Client: What is the target, and where does the binder sit on it?

Consultant: The target is SigW, an ECF RNA polymerase sigma factor from Bacillota. The site is a mostly helical surface where hydrophobic and aromatic side chains lie among charged ones, notably arginines.

Client: Here is the target sequence: MDVPEEIIQRVCHKDERAYEELFRLAWDQAVRTCWLILRHQHDAEEAAQDAFIKLYVHRQHLKDVRAFRNWFYRILVNTALDKVRKRKTVIDIDEIRISNQNNDILQAERRMLIDEAMRHLSYGERTAVVLVHFIGYTEAEAAEVAGWKLGKLKYRLNRARRVLAREINEEVKNGVDKEGGSVCLTYSARR

And here is the starting minibinder, 88 residues long: MSEEDLRNERIDALLTLRLIAYAGVPIEKSKRRLRKFIASSPFPEVRGKAAIEILRELKATGLMSPEEADELVEEVREFIEEYRRRNR

This is the structural model for those sequences.
Amino acid sequence: MDVPEEIIQRVCHKDERAYEELFRLAWDQAVRTCWLILRHQHDAEEAAQDAFIKLYVHRQHLKDVRAFRNWFYRILVNTALDKVRKRKTVIDIDEIRISNQNNDILQAERRMLIDEAMRHLSYGERTAVVLVHFIGYTEAEAAEVAGWKLGKLKYRLNRARRVLAREINEEVKNGVDKEGGSVCLTYSARR
Amino acid sequence: MSEEDLRNERIDALLTLRLIAYAGVPIEKSKRRLRKFIASSPFPEVRGKAAIEILRELKATGLMSPEEADELVEEVREFIEEYRRRNR
């Protein structure tokens, strides 16, 4: 979260304008974090909204600005995974559809093999990847934020690496890396 | 270092840089993030080299603007030079 420490301090002291500024500065990152885990735009926005509501309600109880960021990402992850649990009880084919915004369509065509590879990860594995590689936590920090033992976080990261290694190996067997010696980060849709 | 370690360094660099490209954050935040990522590796020079290769690929495929990719490549080179100086 790229928010000035001054704003976080003022939020902890119930400054309403500081809270509005925090929301404005952090909203896009919060939604993107949830979207990378959920791959569902509406659920990601709801999870981010729920997290900001919890932040607002509990803002005065934080004494350490550094702990504020860990606390907020813990809330984000928890609200995102709660959406998964709710969806587990009702499965609707129409809920699988991706956003129809033109920006999403164009970016989907240019999106990397990583987006497709991450669809093969469990939600726990996505969460581990997001915390370490998108947010930039160390493994120990990510485990603490996720509420997992360090061994579980490491296991999920290693599982994610094996899935990605498999996707890269399939690309190598199909000749792209063989000719260039480089890992191809994208490939054309089959035509 | 093992063959598995080399593969994992390349995969971690791929993950981090593709997610940086996705995030669309200001370049200065991307630079700080990339330095932290490389410094956290037990093999910073290996990770830095992998990062440069992936940044060039992101530029070539159009997933990252040429200006951003070039700036991040130079940031990685600067970090590696600083690292080598400290570990002489």
């Amino acid at each position: 979260m790229d928010v000035p420490e001054e704003i976080i301090q003022r939020v902890c002291h119930k400054d309403e304008r500081a809270y509005e500024e925090l929301f404005r500065l952090a909203w896009d990152q919060a939604v993107r974090t949830c979207w990378l885990i959920l791959r569902h735009q509406h659920d990601a926005e709801e999870a981010a909204q729920d997290a900001f509501i919890k932040l607002y309600v509990h803002r005065q109880h934080l004494k350490d600005v550094r702990a504020f960021r860990n606390w907020f990402y813990r809330i984000l992850v928890n609200t995102a995974l709660d959406k998964v649990r709710k969806r587990k009880t009702v499965i609707d084919i129409d809920e699988i559809r991706i956003s129809n915004q033109n920006n999403d369509i164009l970016q989907a065509e240019r999106r990397m093999l990583i987006d497709e590879a991450m669809r093969h990860l469990s939600y726990g594995e996505r969460t581990a990847v997001v915390l370490v590689h998108f947010i930039g936590y160390t493994e120990a920090e990510a485990a603490e934020v996720a509420g997992w033992k360090l061994g579980k976080l490491k296991y999920r990261l290693n599982r994610a690496r094996r899935v990605l290694a498999r996707e890269i190996n399939e690309e190598v067997k199909n000749g792209v890396d063989k000719e260039g010696g480089s890992v191809c980060l994208t490939y054309s849709a089959r035509r | 270092m093992s063959e598995e370690d080399l593969r994992n360094e390349r995969i971690d660099a791929l993950l981090t840089l593709r997610l940086i490209a996705y995030a669309g954050v200001p370049i200065e935040k991307s630079k700080r993030r990339l330095r932290k990522f490389i410094a956290s590796s037990p093999f910073p020079e290996v990770r830095g080299k992998a990062a440069i290769e992936i940044l060039r690929e992101l530029k070539a495929t159009g997933l990252m603007s040429p200006e951003e990719a070039d700036e991040l490549v130079e940031e990685v080179r600067e970090f590696i030079e600083e690292y080598r100086r400290r570990n002489r």

How do they meet?

Consultant: Mainly through the binder's first helix. Its L15, L19 and Y22 cover a patch around target H133 and F134, while its D12 forms a salt bridge with target R161. All structures and binding effects here are calculated estimates, which experiments would have to confirm.

Client: What does Y22A do in that first helix?

Consultant: Computed binding goes down. The tyrosine rests against target R32, W35, L36 and F134, whereas alanine only grazes R32, and the binder shifts. Losing the ring probably leaves that surface poorly covered. The starting sequence remains the working design.

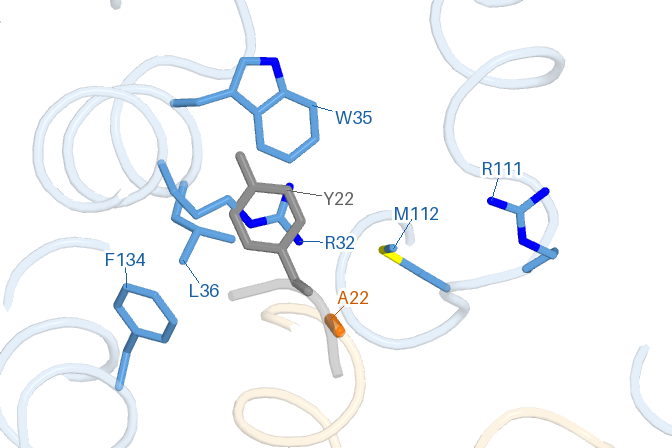
Y22A near target R32, W35, L36 and F134, with the old side chain gray, the new one orange and target residues blue. Here and below, any dashes link polar atoms that lie close in one sampled model; the text follows the consensus of the predictions, so the two can differ.

Client: What about G62D, in a binder loop?

Consultant: This variant is a poorer predicted binder and is set aside. Neither residue holds a steady contact with the target, but the pose moves, separating binder L14 from target L185 and binder R18 from target I114. Glycine may allow a loop shape that aspartate disfavors.

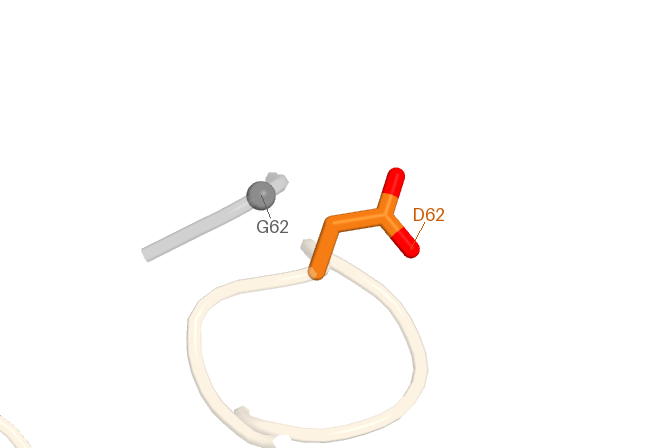
G62D, with no target residue near enough to show.

Client: And L19F, in the first helix?

Consultant: It is predicted to boost binding. Leucine touches target L36, H133 and F134; phenylalanine keeps the latter two and reaches I114 and V129 in place of L36. The larger ring plausibly fills this hydrophobic patch better. The binder also resettles, with its A21 backbone hydrogen bonding to target Q107. L19F enters the working design.

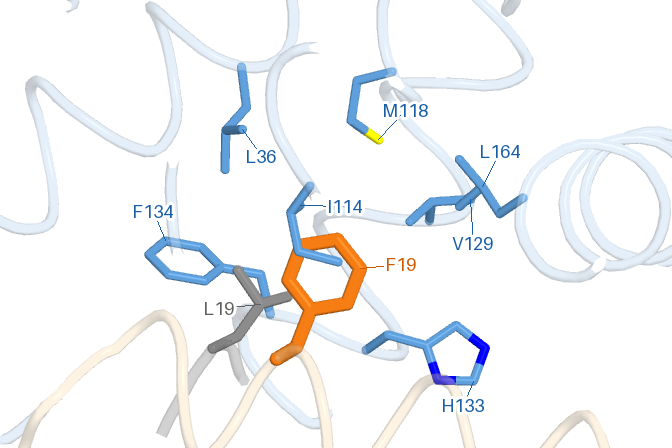
L19F among target L36, I114, V129, H133 and F134.

Client: How does D12N fare, earlier in that helix?

Consultant: Computed binding is about the same. The salt bridge to target R161 becomes a hydrogen bond, which suggests that a neutral polar group of similar size can serve here. The working design keeps D12.

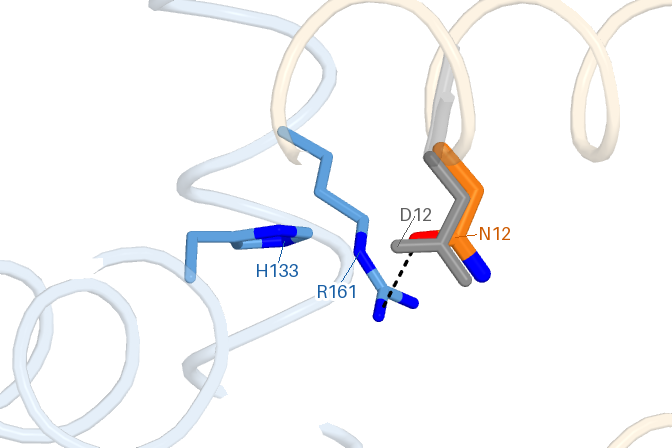
D12N beside target H133 and R161.

Client: What happens with R18V, on the same helix?

Consultant: Predicted binding holds level, so R18 stays. Both side chains lie against target I114, and valine may simply stand in for the nonpolar stem of arginine. A shift in pose adds a hydrogen bond from the binder's G62 backbone to target R110, without evident benefit.

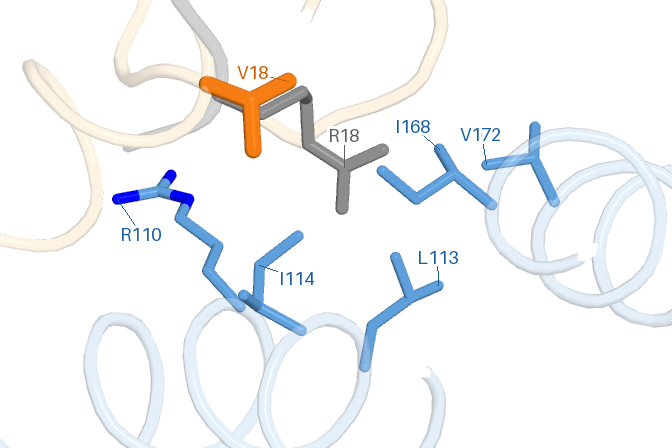
R18V near target R110, L113, I114 and I168.

Client: And a different residue at binder position 12, D12Y?

Consultant: Computed binding goes down sharply, and the substitution is dropped. Aspartate pairs with target R161, but the tyrosine variant has no reliable modelled placement, so its contacts cannot be read. Since asparagine is tolerated, the bulky ring is a likelier cause than the missing charge.

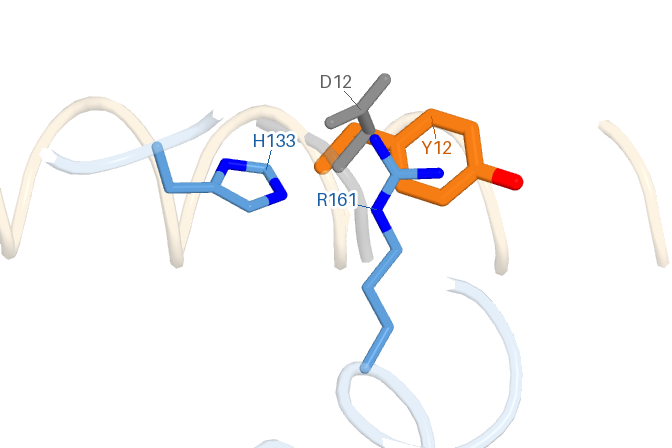
D12Y with target H133 and R161.

Client: What does L15G do, in the middle of the first helix?

Consultant: It leaves predicted binding roughly unchanged. Leucine nestles against target H133, R161 and L164, while glycine hardly reaches the surface. The binder moves and loses its D12 salt bridge, but its T16 now leans on target H133 and hydrogen bonds to R161, which may compensate. The working design retains L15.

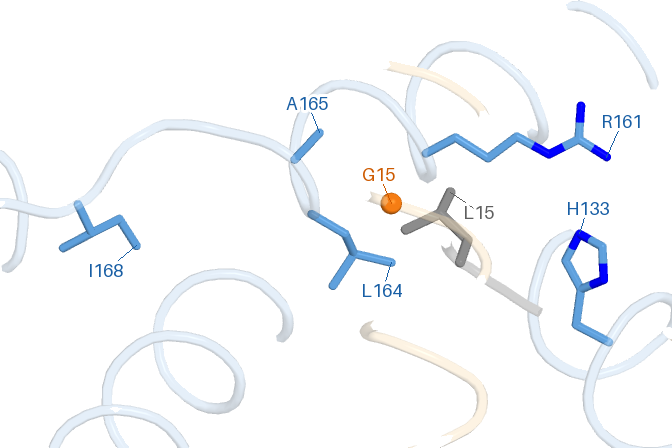
L15G facing target H133, R161, L164 and A165.

Client: How about A23E, at the end of that helix?

Consultant: This variant is a better predicted binder. Alanine's backbone hydrogen bond to target R111 gives way to a hydrogen bond from glutamate to target Q29. In the adjusted pose, binder N8 also meets target R161, and binder D12 meets target H133. A longer, acidic side chain seems suited to this polar, arginine-rich edge. A23E joins L19F in the working design.

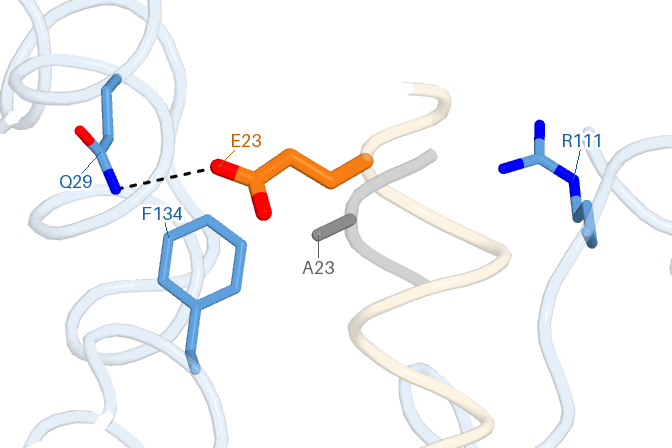
A23E near target Q29, R111 and F134.

Client: And G24N, in the loop that follows?

Consultant: There is little change in computed binding. Glycine has no stable partner on the target, and asparagine merely brushes target Q107, apparently too lightly to matter. The binder keeps G24.

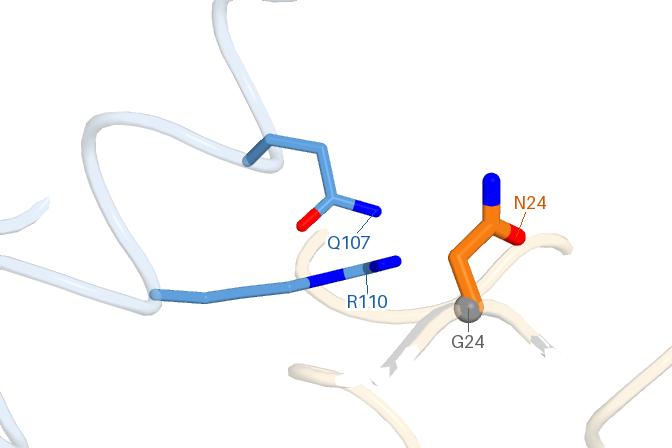
G24N near target Q107 and R110, with the old binder superimposed on the new pose.

Client: What does Y22A do in the current working design?

Consultant: Here computed binding goes up. Tyrosine lies against target R32, M112 and F134. With alanine the binder repositions, bringing this residue against target R110 and R111, with its backbone hydrogen bonded to Q107. Binder E23 trades target Q29 for salt bridges with R32 and R111, and binder R18 leaves target I114 to pair with E171.

The same substitution diminishes predicted binding in the starting design, which lacks F19 and E23. A reasonable inference is that removing the ring pays when the glutamate is there to reach the arginines, though F19 may contribute too. Y22A is carried forward.

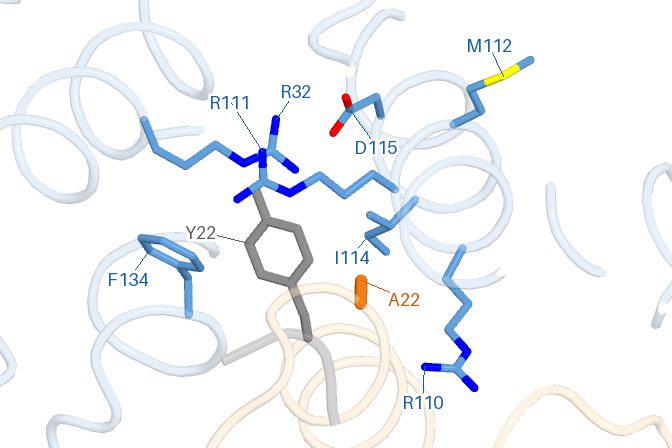
Y22A among target R32, R110, R111, M112 and F134.

Client: What if E23A then puts the original alanine back?

Consultant: The result is a far poorer predicted binder, so E23 stays. Glutamate bridges to target R32 and R111 and touches F134, while alanine makes no lasting contact. The pose changes too, parting binder R18 from target E171 and binder A22 from target R110. This supports the idea that the acidic side chain anchors the arrangement.

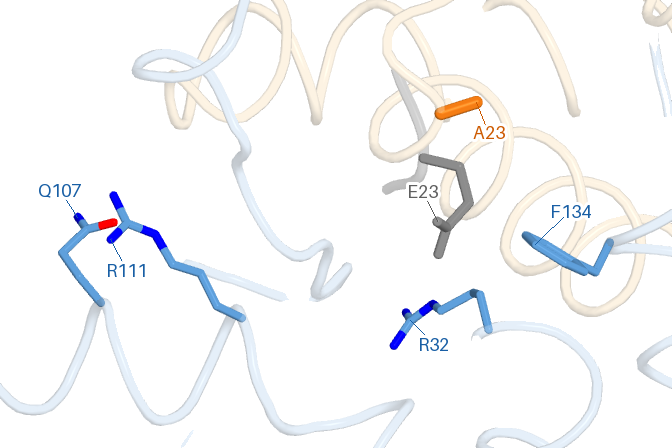
E23A with target R32, Q107, R111 and F134.

Client: What about E67Q, in the binder's fourth helix?

Consultant: Predicted binding is essentially unaffected. Neither glutamate nor glutamine engages the target consistently, so removing the charge has no obvious interaction to disturb. It is not adopted.

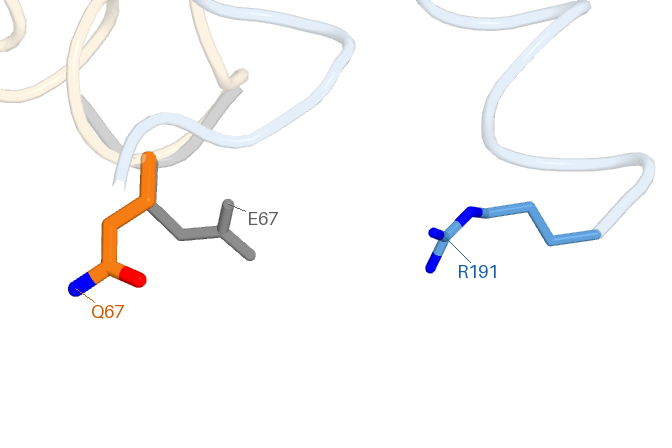
E67Q with target R191.

Client: And its neighbor, P66T?

Consultant: Computed binding stays about where it is. Threonine frees the backbone from proline's constraint, but neither residue has a steady hold on the target. The working design keeps P66.

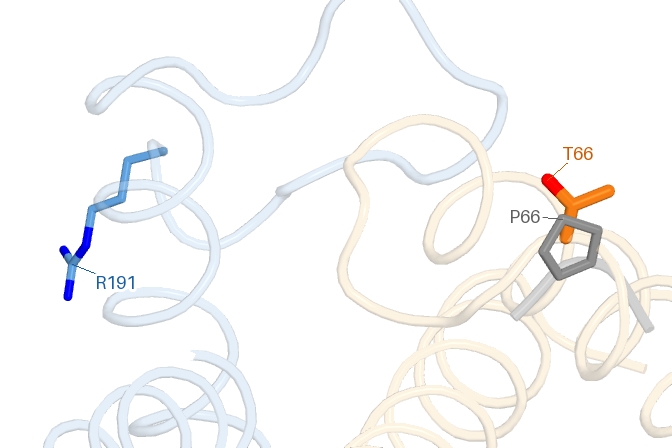
P66T with target R191.

Client: How does F37L fare, in the second helix?

Consultant: It is a comparable predicted binder, and F37 remains. Both side chains only skim target H133. Elsewhere, binder I11 gains contact with target L164 and binder L63 with target R110, while binder S40 loses target T138, changes that may offset each other.

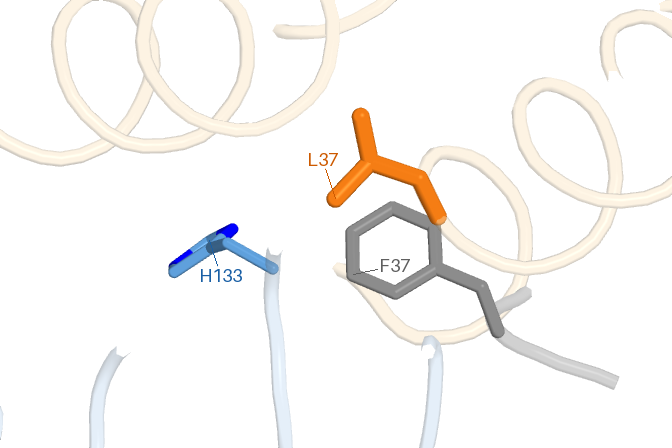
F37L beside target H133.

Client: What comes of I11V, in the first helix?

Consultant: Modelled binding hardly moves. Isoleucine spans target R161 and A165, and the shorter valine keeps only R161, so the A165 contact appears dispensable. I11 is retained.

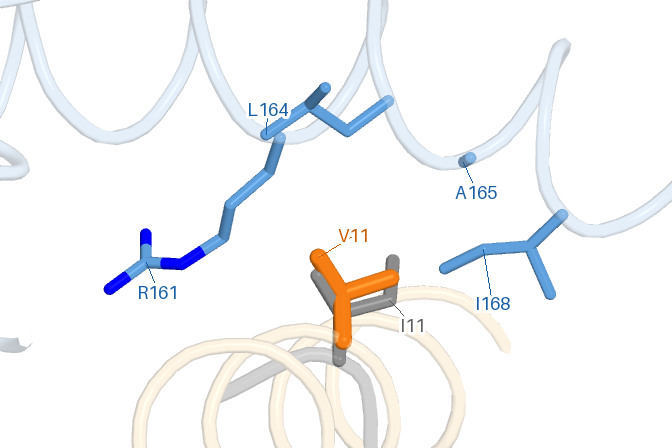
I11V facing target R161, L164, A165 and I168.

Client: And E68T, in the fourth helix?

Consultant: It makes no clear difference to computed binding and is left out. Neither residue is in steady contact with the target. The salt bridge between binder R18 and target E171 disappears, suggesting that this pair is not essential.

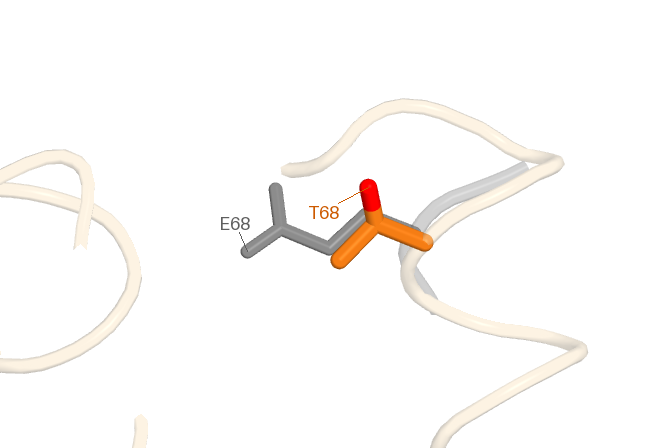
E68T, with no target residue within drawing range.

Client: What does K29R do, in the second helix?

Consultant: Predicted binding is much the same. Lysine scarcely reaches target M1 and D2, whereas arginine settles against D2 and forms a salt bridge. An ion pair at a presumably mobile chain end may be worth little. The binder keeps K29.

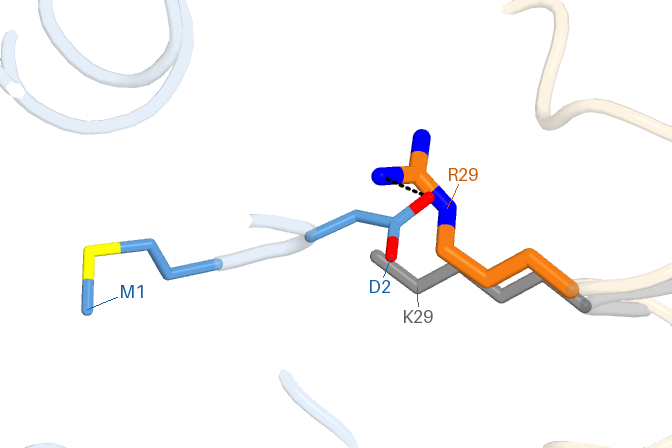
K29R near target M1 and D2.

Client: How about A60K, in the third helix?

Consultant: Computed binding is neither clearly up nor down. Alanine has no regular contact with the target, and the longer, positive lysine finds none either. A60 stays.

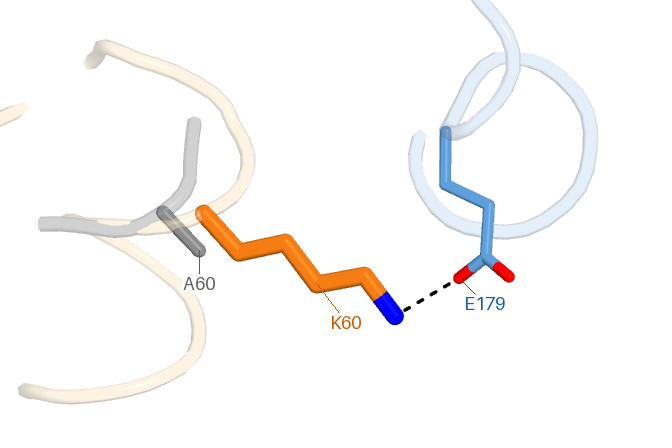
A60K with target E179.

Client: Which design comes out best overall?

Consultant: The one carrying L19F, Y22A and A23E. It is a far better predicted binder than the start, with a confidently modelled interface. Its sequence is: MSEEDLRNERIDALLTLRFIAAEGVPIEKSKRRLRKFIASSPFPEVRGKAAIEILRELKATGLMSPEEADELVEEVREFIEEYRRRNR

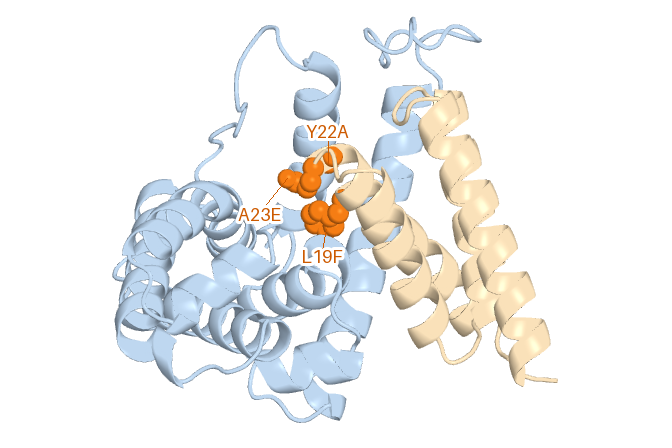
The whole final complex, with the target pale blue, the binder pale orange and side chains that differ from the start as orange spheres.

Client: So what does this target want from a binder?

Consultant: The predictions favor a first helix with an aromatic residue at position 19, set among target L36, I114, M118, H133 and F134, and a glutamate at 23 to pair with target R32 and R111. With those present they favor a small residue at 22; without them, tyrosine does better. Binder position 12 suits a compact polar partner for target R161, either aspartate or asparagine.

Binder I11 and L15 add nonpolar contact, although each tolerates the smaller residue tried. On the second helix, binder R33 and K36 hydrogen bond to the target backbone at H133, F134 and G136, but no variant tests their importance. Substitutions at the fringe mostly leave predicted binding unchanged, even when they add a salt bridge. The predictions argue against a bulky ring at binder position 12, aspartate in place of the loop glycine at 62, and losing the glutamate at 23 once position 22 is small.